The target was a phage associated protein from Neisseria.

Target sequence: MLKSIELNSHIRNRLAAYLKGRGMDFQTAMREEKGNKEIASIVHSGLPTLVRKLYSEQKMQKFFWEKRDLIADYISRRMQG

Starting nanobody, numbered sequentially along the chain: QVQLVESGGGLVQPGGSLRLSCAASGFNFIDDVMNWVRQPPGKGLEWVSAIGPIGGFTTYADSVEGRFTIIRDNDKKMVYLQMTSLKTEDTAVYYCARVPLFSESDTLEHEGQGTQVTVSS

The two are predicted to dock like this:
Amino acid sequence: MLKSIELNSHIRNRLAAYLKGRGMDFQTAMREEKGNKEIASIVHSGLPTLVRKLYSEQKMQKFFWEKRDLIADYISRRMQG
Amino acid sequence: QVQLVESGGGLVQPGGSLRLSCAASGFNFIDDVMNWVRQPPGKGLEWVSAIGPIGGFTTYADSVEGRFTIIRDNDKKMVYLQMTSLKTEDTAVYYCARVPLFSESDTLEHEGQGTQVTVSS
């Protein structure tokens, strides 16, 4: 029905490719500093234009690292849908 | 249906404080980026602040950073704008607006009637 509750296919496909290339699961990658930074960049690139204007890539990377446990849970719940 | 209802505006002297409220209904509030925007007299809309669905991810326009604080209460589906050190240039009608975080579509600029803030001596 509404698309707003699932990751869009662009983000999901790019995350899957990154994780496969690293041989890591999502939860592990989110707790590794390099992996977290790349995941933040992937998610940022797939957000609506207005959201991307509100949050710089660097600001999102900092937030993803600082709140990595909460963000990992949030995204995991939406990645499987 | 989506509803956003702003309140808490008023007349205040420069240097004063106000707290604006936005009551949300009719949508899945938890997954949205919530925003405050304002329209000064005779001017277009100006973005003020945003808060992400995961608490603490806030951003502000340069003109209000350090003076305004955006807060959300997901249980009550409320967004607040705590304003301090108000200036005459903050005079505007203030609106809240939502942006679905994972939407591919255009976003609405605002849906409510807004709340008037007037900063005058």

All structures and outcomes here were computed, and none was tested experimentally.

The first candidate changed binder Ile54 to Val. The starting design, which served as the reference, could not be placed reliably on the target, so Ile54 had no assignable contacts. The variant was predicted to bind less strongly and was set aside. It could not be placed either, leaving no contacts to explain the result.

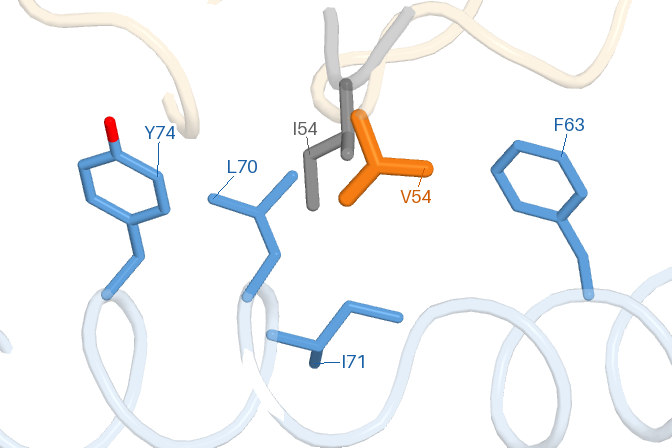
Ile54 to Val near target Phe63, Leu70, Ile71 and Tyr74, with the old side chain gray, the new one orange and target residues blue. These views use one predicted model apiece and draw its polar contacts as dashes; some don't hold up in repeat predictions, and the text doesn't count them.

The second candidate combined Asp32 to Tyr, Phe57 to Leu and Thr107 to Tyr, again with no known contacts for the old residues. What these edits produced was tighter predicted binding, and the candidate became the reference. In a now well-defined complex, Tyr32 rested on target Ile5, while Leu57 lay against target Tyr55, Lys59 and Phe63 and made a backbone hydrogen bond to that tyrosine. Tyr107 found no consistent partner. The hydrophobic contacts at 32 and 57 plausibly helped, but no edit was isolated.

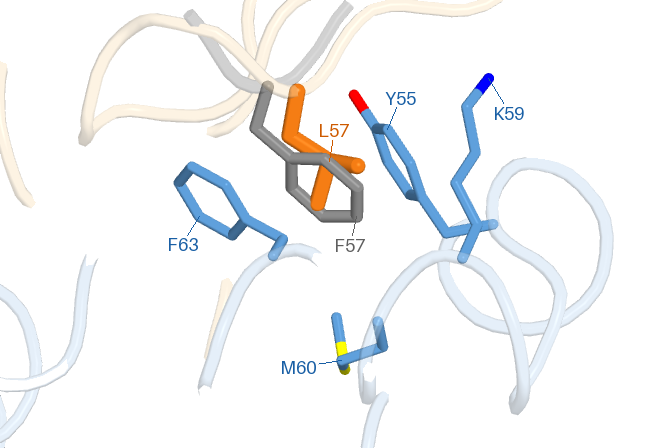
Phe57 to Leu beside target Tyr55, Lys59, Met60 and Phe63.

Next came Asp31 to Asn. The aspartate had touched target Ser4 and Ile5, hydrogen-bonded to the Ile5 backbone and formed a salt bridge with target Arg78. With Asn in the binder, predicted affinity fell, and Asp31 stayed. The variant had no dependable binding mode. Because Asn is similar in size but neutral, the charge pairing probably mattered.

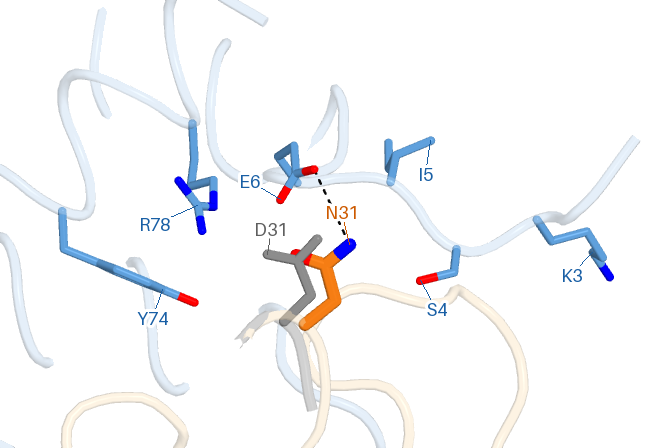
Asp31 to Asn with target Ser4, Ile5, Tyr74 and Arg78.

Ala50 to Lys replaced a binder residue that only grazed target Leu54 and Tyr55. This candidate was modelled as binding far less strongly than the reference and was dropped. Its position on the target was uncertain, but a long, charged side chain likely fitted poorly beside those largely nonpolar residues.

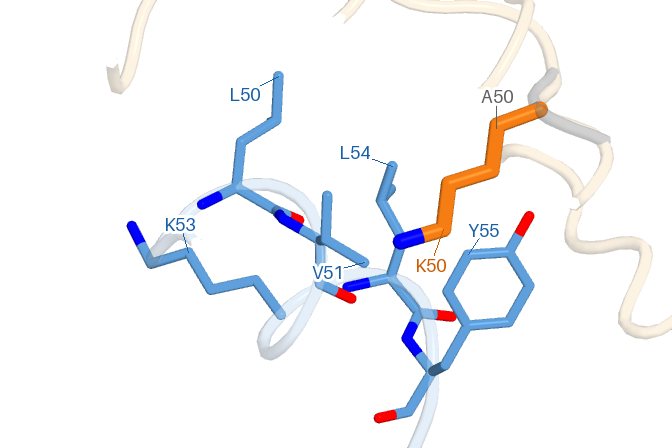
Ala50 to Lys, with the variant laid onto the earlier design's pose, near target Val51, Lys53, Leu54 and Tyr55.

Asn28 to His altered a binder residue that hydrogen-bonded to target Ser4. The edit left predicted binding about the same and was not carried forward. His28 kept the bond and also leaned against the serine, while binder Val99 gained contact with target Val51. Either polar side chain seemed able to serve this loop.

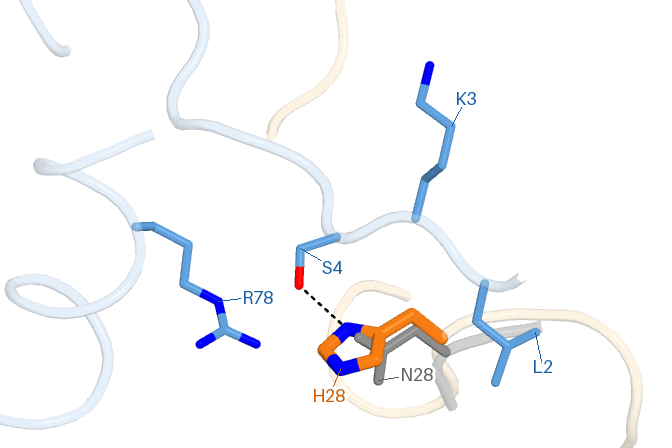
Asn28 to His beside target Leu2, Lys3, Ser4 and Arg78.

Gly56 to Tyr added a ring where the binder had just brushed target Phe63. Predicted affinity rose, and this candidate became the reference. Tyr56 lay against Phe63 and Lys67 on a helical part of the target, and binder Ala50 and Val99 settled against target Leu54 and Val51, respectively. The gain may have come from covering more surface, from closer seating elsewhere, or both.

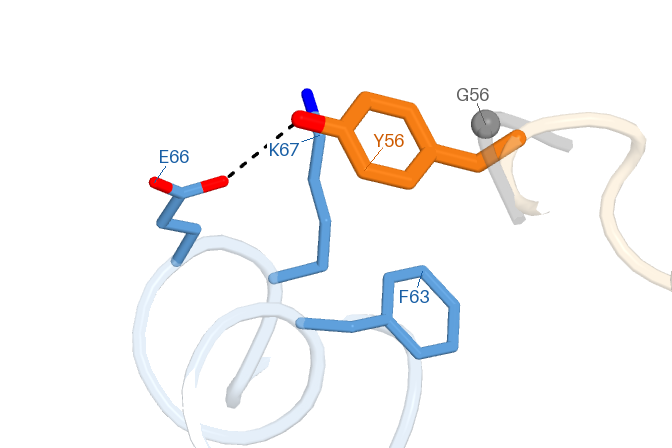
Gly56 to Tyr with target Phe63, Glu66 and Lys67.

In the following candidate, binder Ile54, which sat against target Ile71 and Tyr74, was changed to Tyr. The variant was predicted to bind far less strongly, so the reference stood. No reliable complex emerged. A rigid ring with a polar tip may have been too bulky for a hydrophobic patch that accommodated Ile.

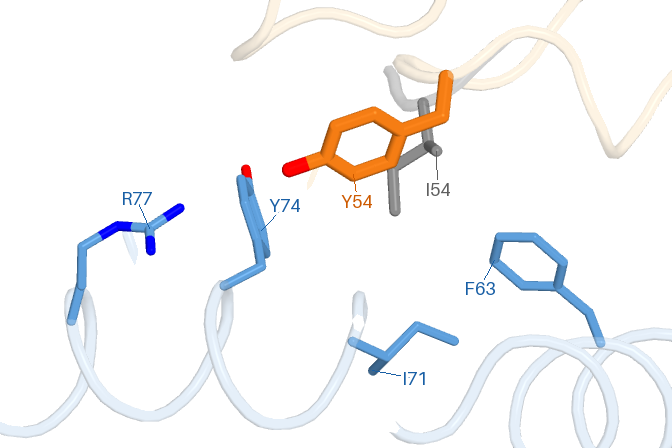
Ile54 to Tyr near target Phe63, Ile71, Tyr74 and Arg77.

Asn35 to Met, Ile51 to Met and Phe102 to Asp were made together. Binder Asn35 and Ile51 had only skimmed target Leu54 and Tyr55, respectively, whereas Phe102 nestled among target Leu7, Ile11, Leu47, Tyr74 and Arg78 and made a backbone hydrogen bond to target Asn8. What the trio produced was far weaker predicted binding, and it was discarded. The binder could no longer be placed with confidence. Putting a carboxylate into a mostly hydrophobic pocket was the likeliest cause, although the methionines could have contributed.

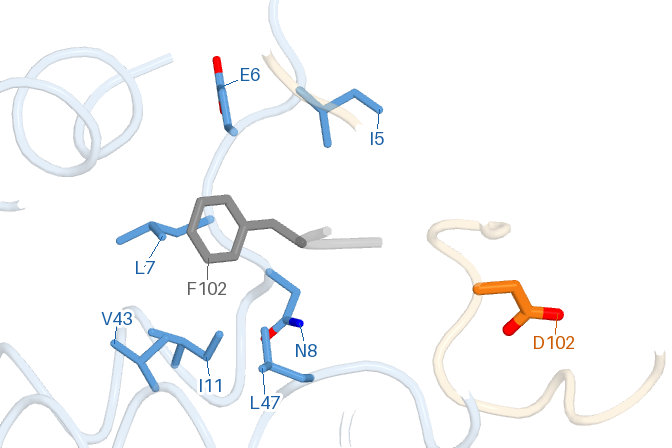
Phe102 to Asp, with the variant laid onto the earlier design's pose, among target Leu7, Asn8, Ile11 and Leu47.

Gly52 to Met changed a binder residue whose only contact was a backbone hydrogen bond to target Tyr55. With Met in place, predicted affinity rose sharply, making this the reference. Met52 retained the bond and laid its side chain against target Tyr55 and Met60. Binder Ala50 gained a backbone hydrogen bond to target Tyr55, and binder Thr59 bonded to the backbone of target Leu54. Meanwhile, Ala50 lost its packing against that leucine, and binder Tyr56 drew away from target Phe63 and Lys67. The flexible, nonpolar methionine probably filled space that glycine had left empty, outweighing those losses.

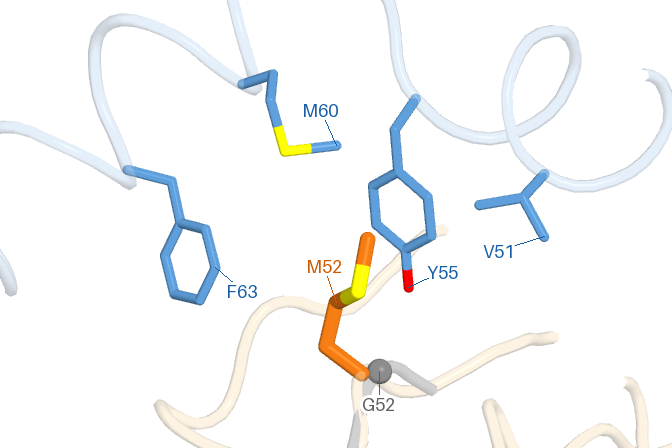
Gly52 to Met among target Val51, Tyr55, Met60 and Phe63.

Another candidate joined Asn28 to Thr, Ala50 to Gly and Ile54 to Leu. Asn28 had bonded to target Ser4, Ala50 had its backbone bond to target Tyr55, and Ile54 touched target Leu70, Ile71 and Tyr74. The variant was computed to bind less strongly than the reference and was not kept. Thr28 bonded instead to the backbone of target Lys3, Gly50 kept its bond, and the new leucine traded target Ile71 for Phe63. Binder Tyr56 met target Phe63, Lys67 and Leu70, but binder Met52 and Leu57 lost their backbone bonds to target Tyr55, and Met52 left target Met60. Loosening around Tyr55 may explain the decline, which could not be assigned to one edit.

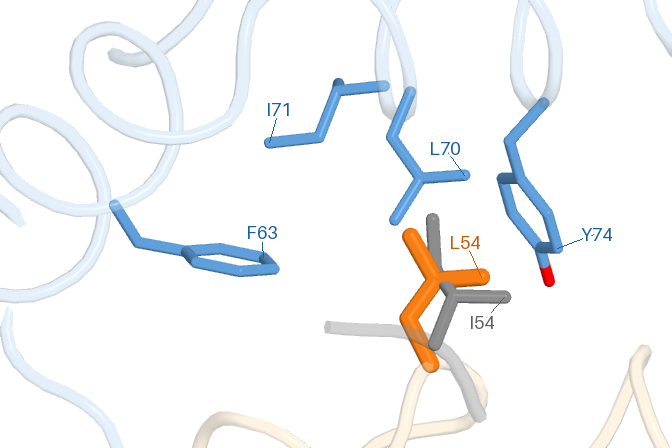
Ile54 to Leu with target Phe63, Leu70, Ile71 and Tyr74.

Ile54 to Leu was then combined with Leu57 to Gly and Tyr107 to Glu. In the reference, Ile54 contacted target Leu70, Ile71 and Tyr74, Leu57 lay across target Tyr55, Lys59 and Phe63, and Tyr107 scarcely reached target Leu50. The set produced much weaker predicted binding and was rejected. Contacts at 54 and 107 were unchanged, and binder Tyr56 regained target Phe63 and Lys67. Gly57 preserved the backbone bond to target Tyr55 but none of the packing. That missing side chain was a plausible cause, though the other edits were not ruled out.

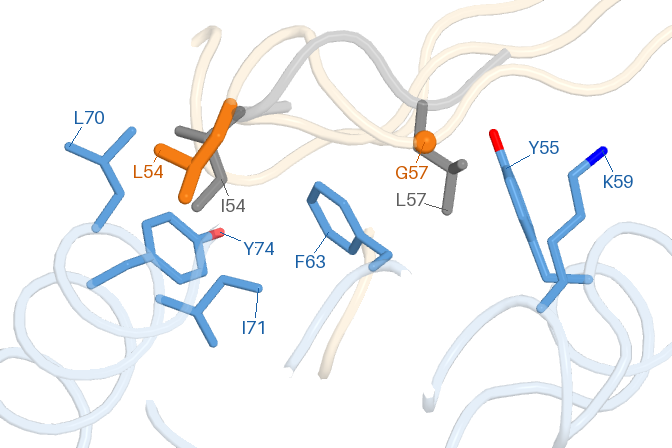
Ile54 to Leu and Leu57 to Gly with target Tyr55, Lys59, Phe63, Leu70, Ile71 and Tyr74.

The next candidate carried Asn28 to Phe, Asp31 to Phe and Val99 to Phe. Between them, Asn28 and Asp31 had supplied polar links to target Ser4, Ile5 and Arg78, while Val99 touched target Val51. When these edits went into the binder, predicted affinity fell steeply, and none was retained. No trustworthy arrangement remained. Lost hydrogen bonds, the lost salt bridge and crowding by the rings could each have played a part.

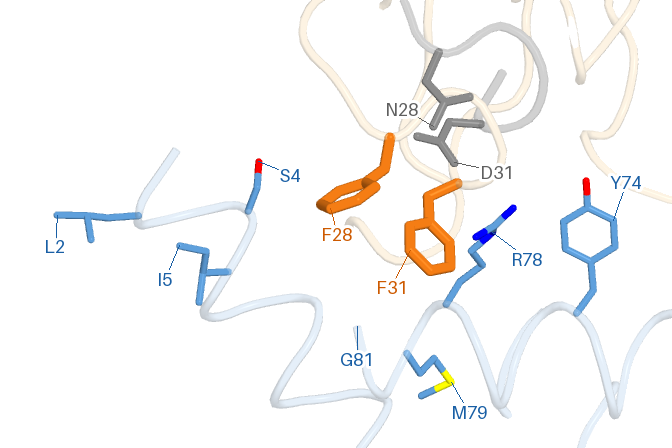
Asp31 to Phe and Asn28 to Phe near target Ser4, Ile5, Tyr74 and Arg78.

Tyr107 to Lys was tried alone, at the binder position that just reached target Leu50. The variant was predicted to bind about as strongly as the reference, which kept its tyrosine. Lys107 made the same glancing contact, suggesting that the ring contributed little there.

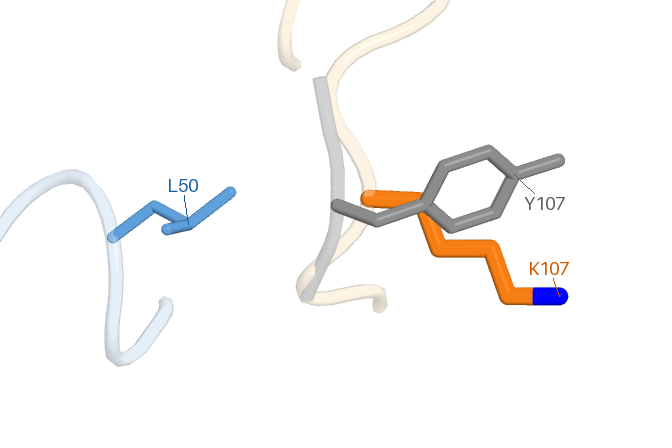
Tyr107 to Lys beside target Leu50.

Phe102 to Ile returned to the binder residue enclosed by target Leu7, Ile11, Leu47, Tyr74 and Arg78. What it produced was far weaker modelled binding, and Phe102 stayed. The binder shifted, with Ile102 touching only target Ser4 and Leu7 and lacking the backbone bond to target Asn8. Binder Leu108 picked up target Leu50, but binder Ile30 lost its backbone bond to target Tyr74, and Asp31 lost its packing on target Ser4 and its bond to the Ile5 backbone. Hydrophobicity alone appeared insufficient, and the pocket probably needed the reach and flat shape of the ring.

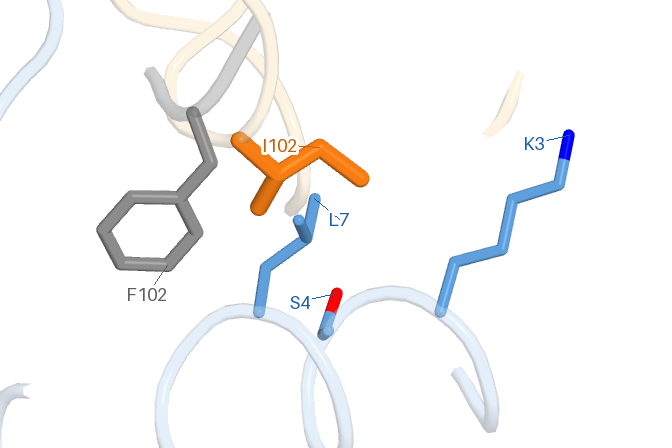
Phe102 to Ile, with the old binder laid onto the new pose, near target Lys3, Ser4 and Leu7.

Asp31 to Glu lengthened the binder side chain that engaged target Ser4, Ile5 and Arg78. Predicted affinity dropped greatly, and the edit was not adopted. Glu31 nevertheless kept the aspartate's interactions, adding a hydrogen bond to Ser4 and packing against Arg78, while binder Pro53 lost contact with target Tyr74. These contacts did not readily explain so large a drop, although the extra methylene may have strained the fit.

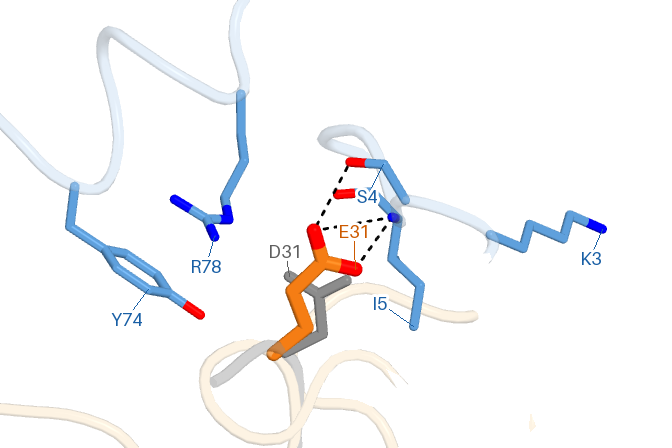
Asp31 to Glu with target Ser4, Ile5, Tyr74 and Arg78.

Asp106 to Gln replaced a binder residue that rested on target Thr49 and hydrogen-bonded to its side chain and to the backbone of target Thr49 and Leu50. The candidate was expected to bind about as strongly as the reference, which was left unchanged. Gln106 made only faint contact with Leu50, so the contacts did not account for the outcome. Those hydrogen bonds may have offered little advantage over bonds to water.

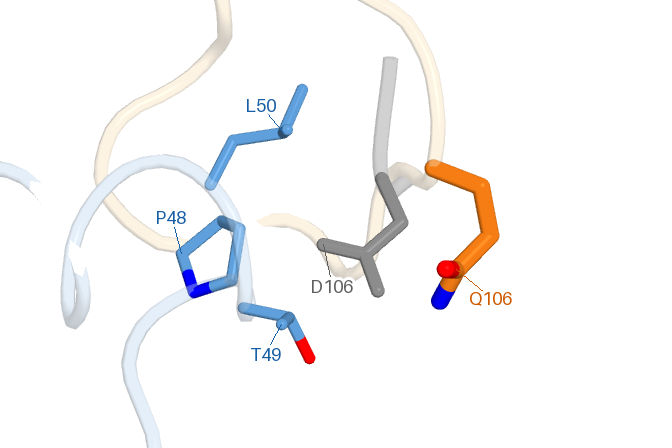
Asp106 to Gln beside target Pro48, Thr49 and Leu50.

The best design overall was the reference established by Gly52 to Met, which also carried Asp32 to Tyr, Gly56 to Tyr, Phe57 to Leu and Thr107 to Tyr. It had a confidently modelled interface and was predicted to bind far more strongly than the start.

Final sequence: QVQLVESGGGLVQPGGSLRLSCAASGFNFIDYVMNWVRQPPGKGLEWVSAIMPIGYLTTYADSVEGRFTIIRDNDKKMVYLQMTSLKTEDTAVYYCARVPLFSESDYLEHEGQGTQVTVSS

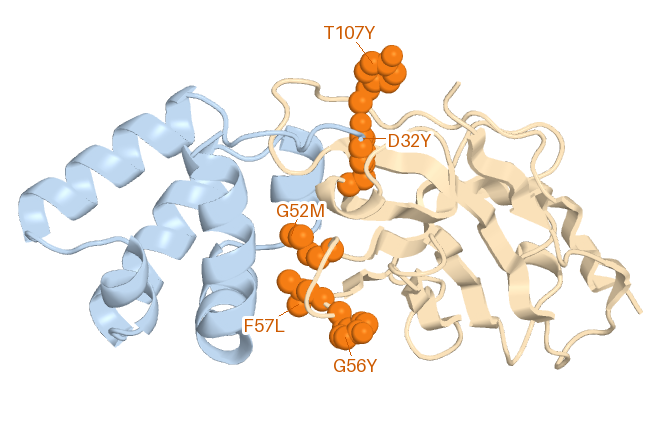
The whole final complex, with the target pale blue, the binder pale orange and side chains that differ from the start as orange spheres.

The predictions favored a binder that covered three hydrophobic areas with closely fitted side chains. Phe102 occupied the pocket lined by target Leu7, Ile11, Leu47 and Tyr74. Met52 and Leu57 supplied nonpolar bulk around target Tyr55, supported by backbone hydrogen bonds. Ile54 suited the helical surface at target Leu70, Ile71 and Tyr74, faring better than Val or Tyr, while Leu was tried only alongside other edits. The clearest polar preference was for a short, acidic side chain at binder position 31, facing target Ile5 and Arg78. Tyr was preferred to Gly at binder position 56, though it was not retested after Met52 arrived and its packing was lost.

Binder positions 28, 106 and 107 were more forgiving, accepting His, Gln and Lys, respectively. The predictions argued against neutralizing or lengthening Asp31, giving up the ring at 102, or placing Lys at 50 or Tyr at 54, and, less certainly, against stripping the side chain from Leu57.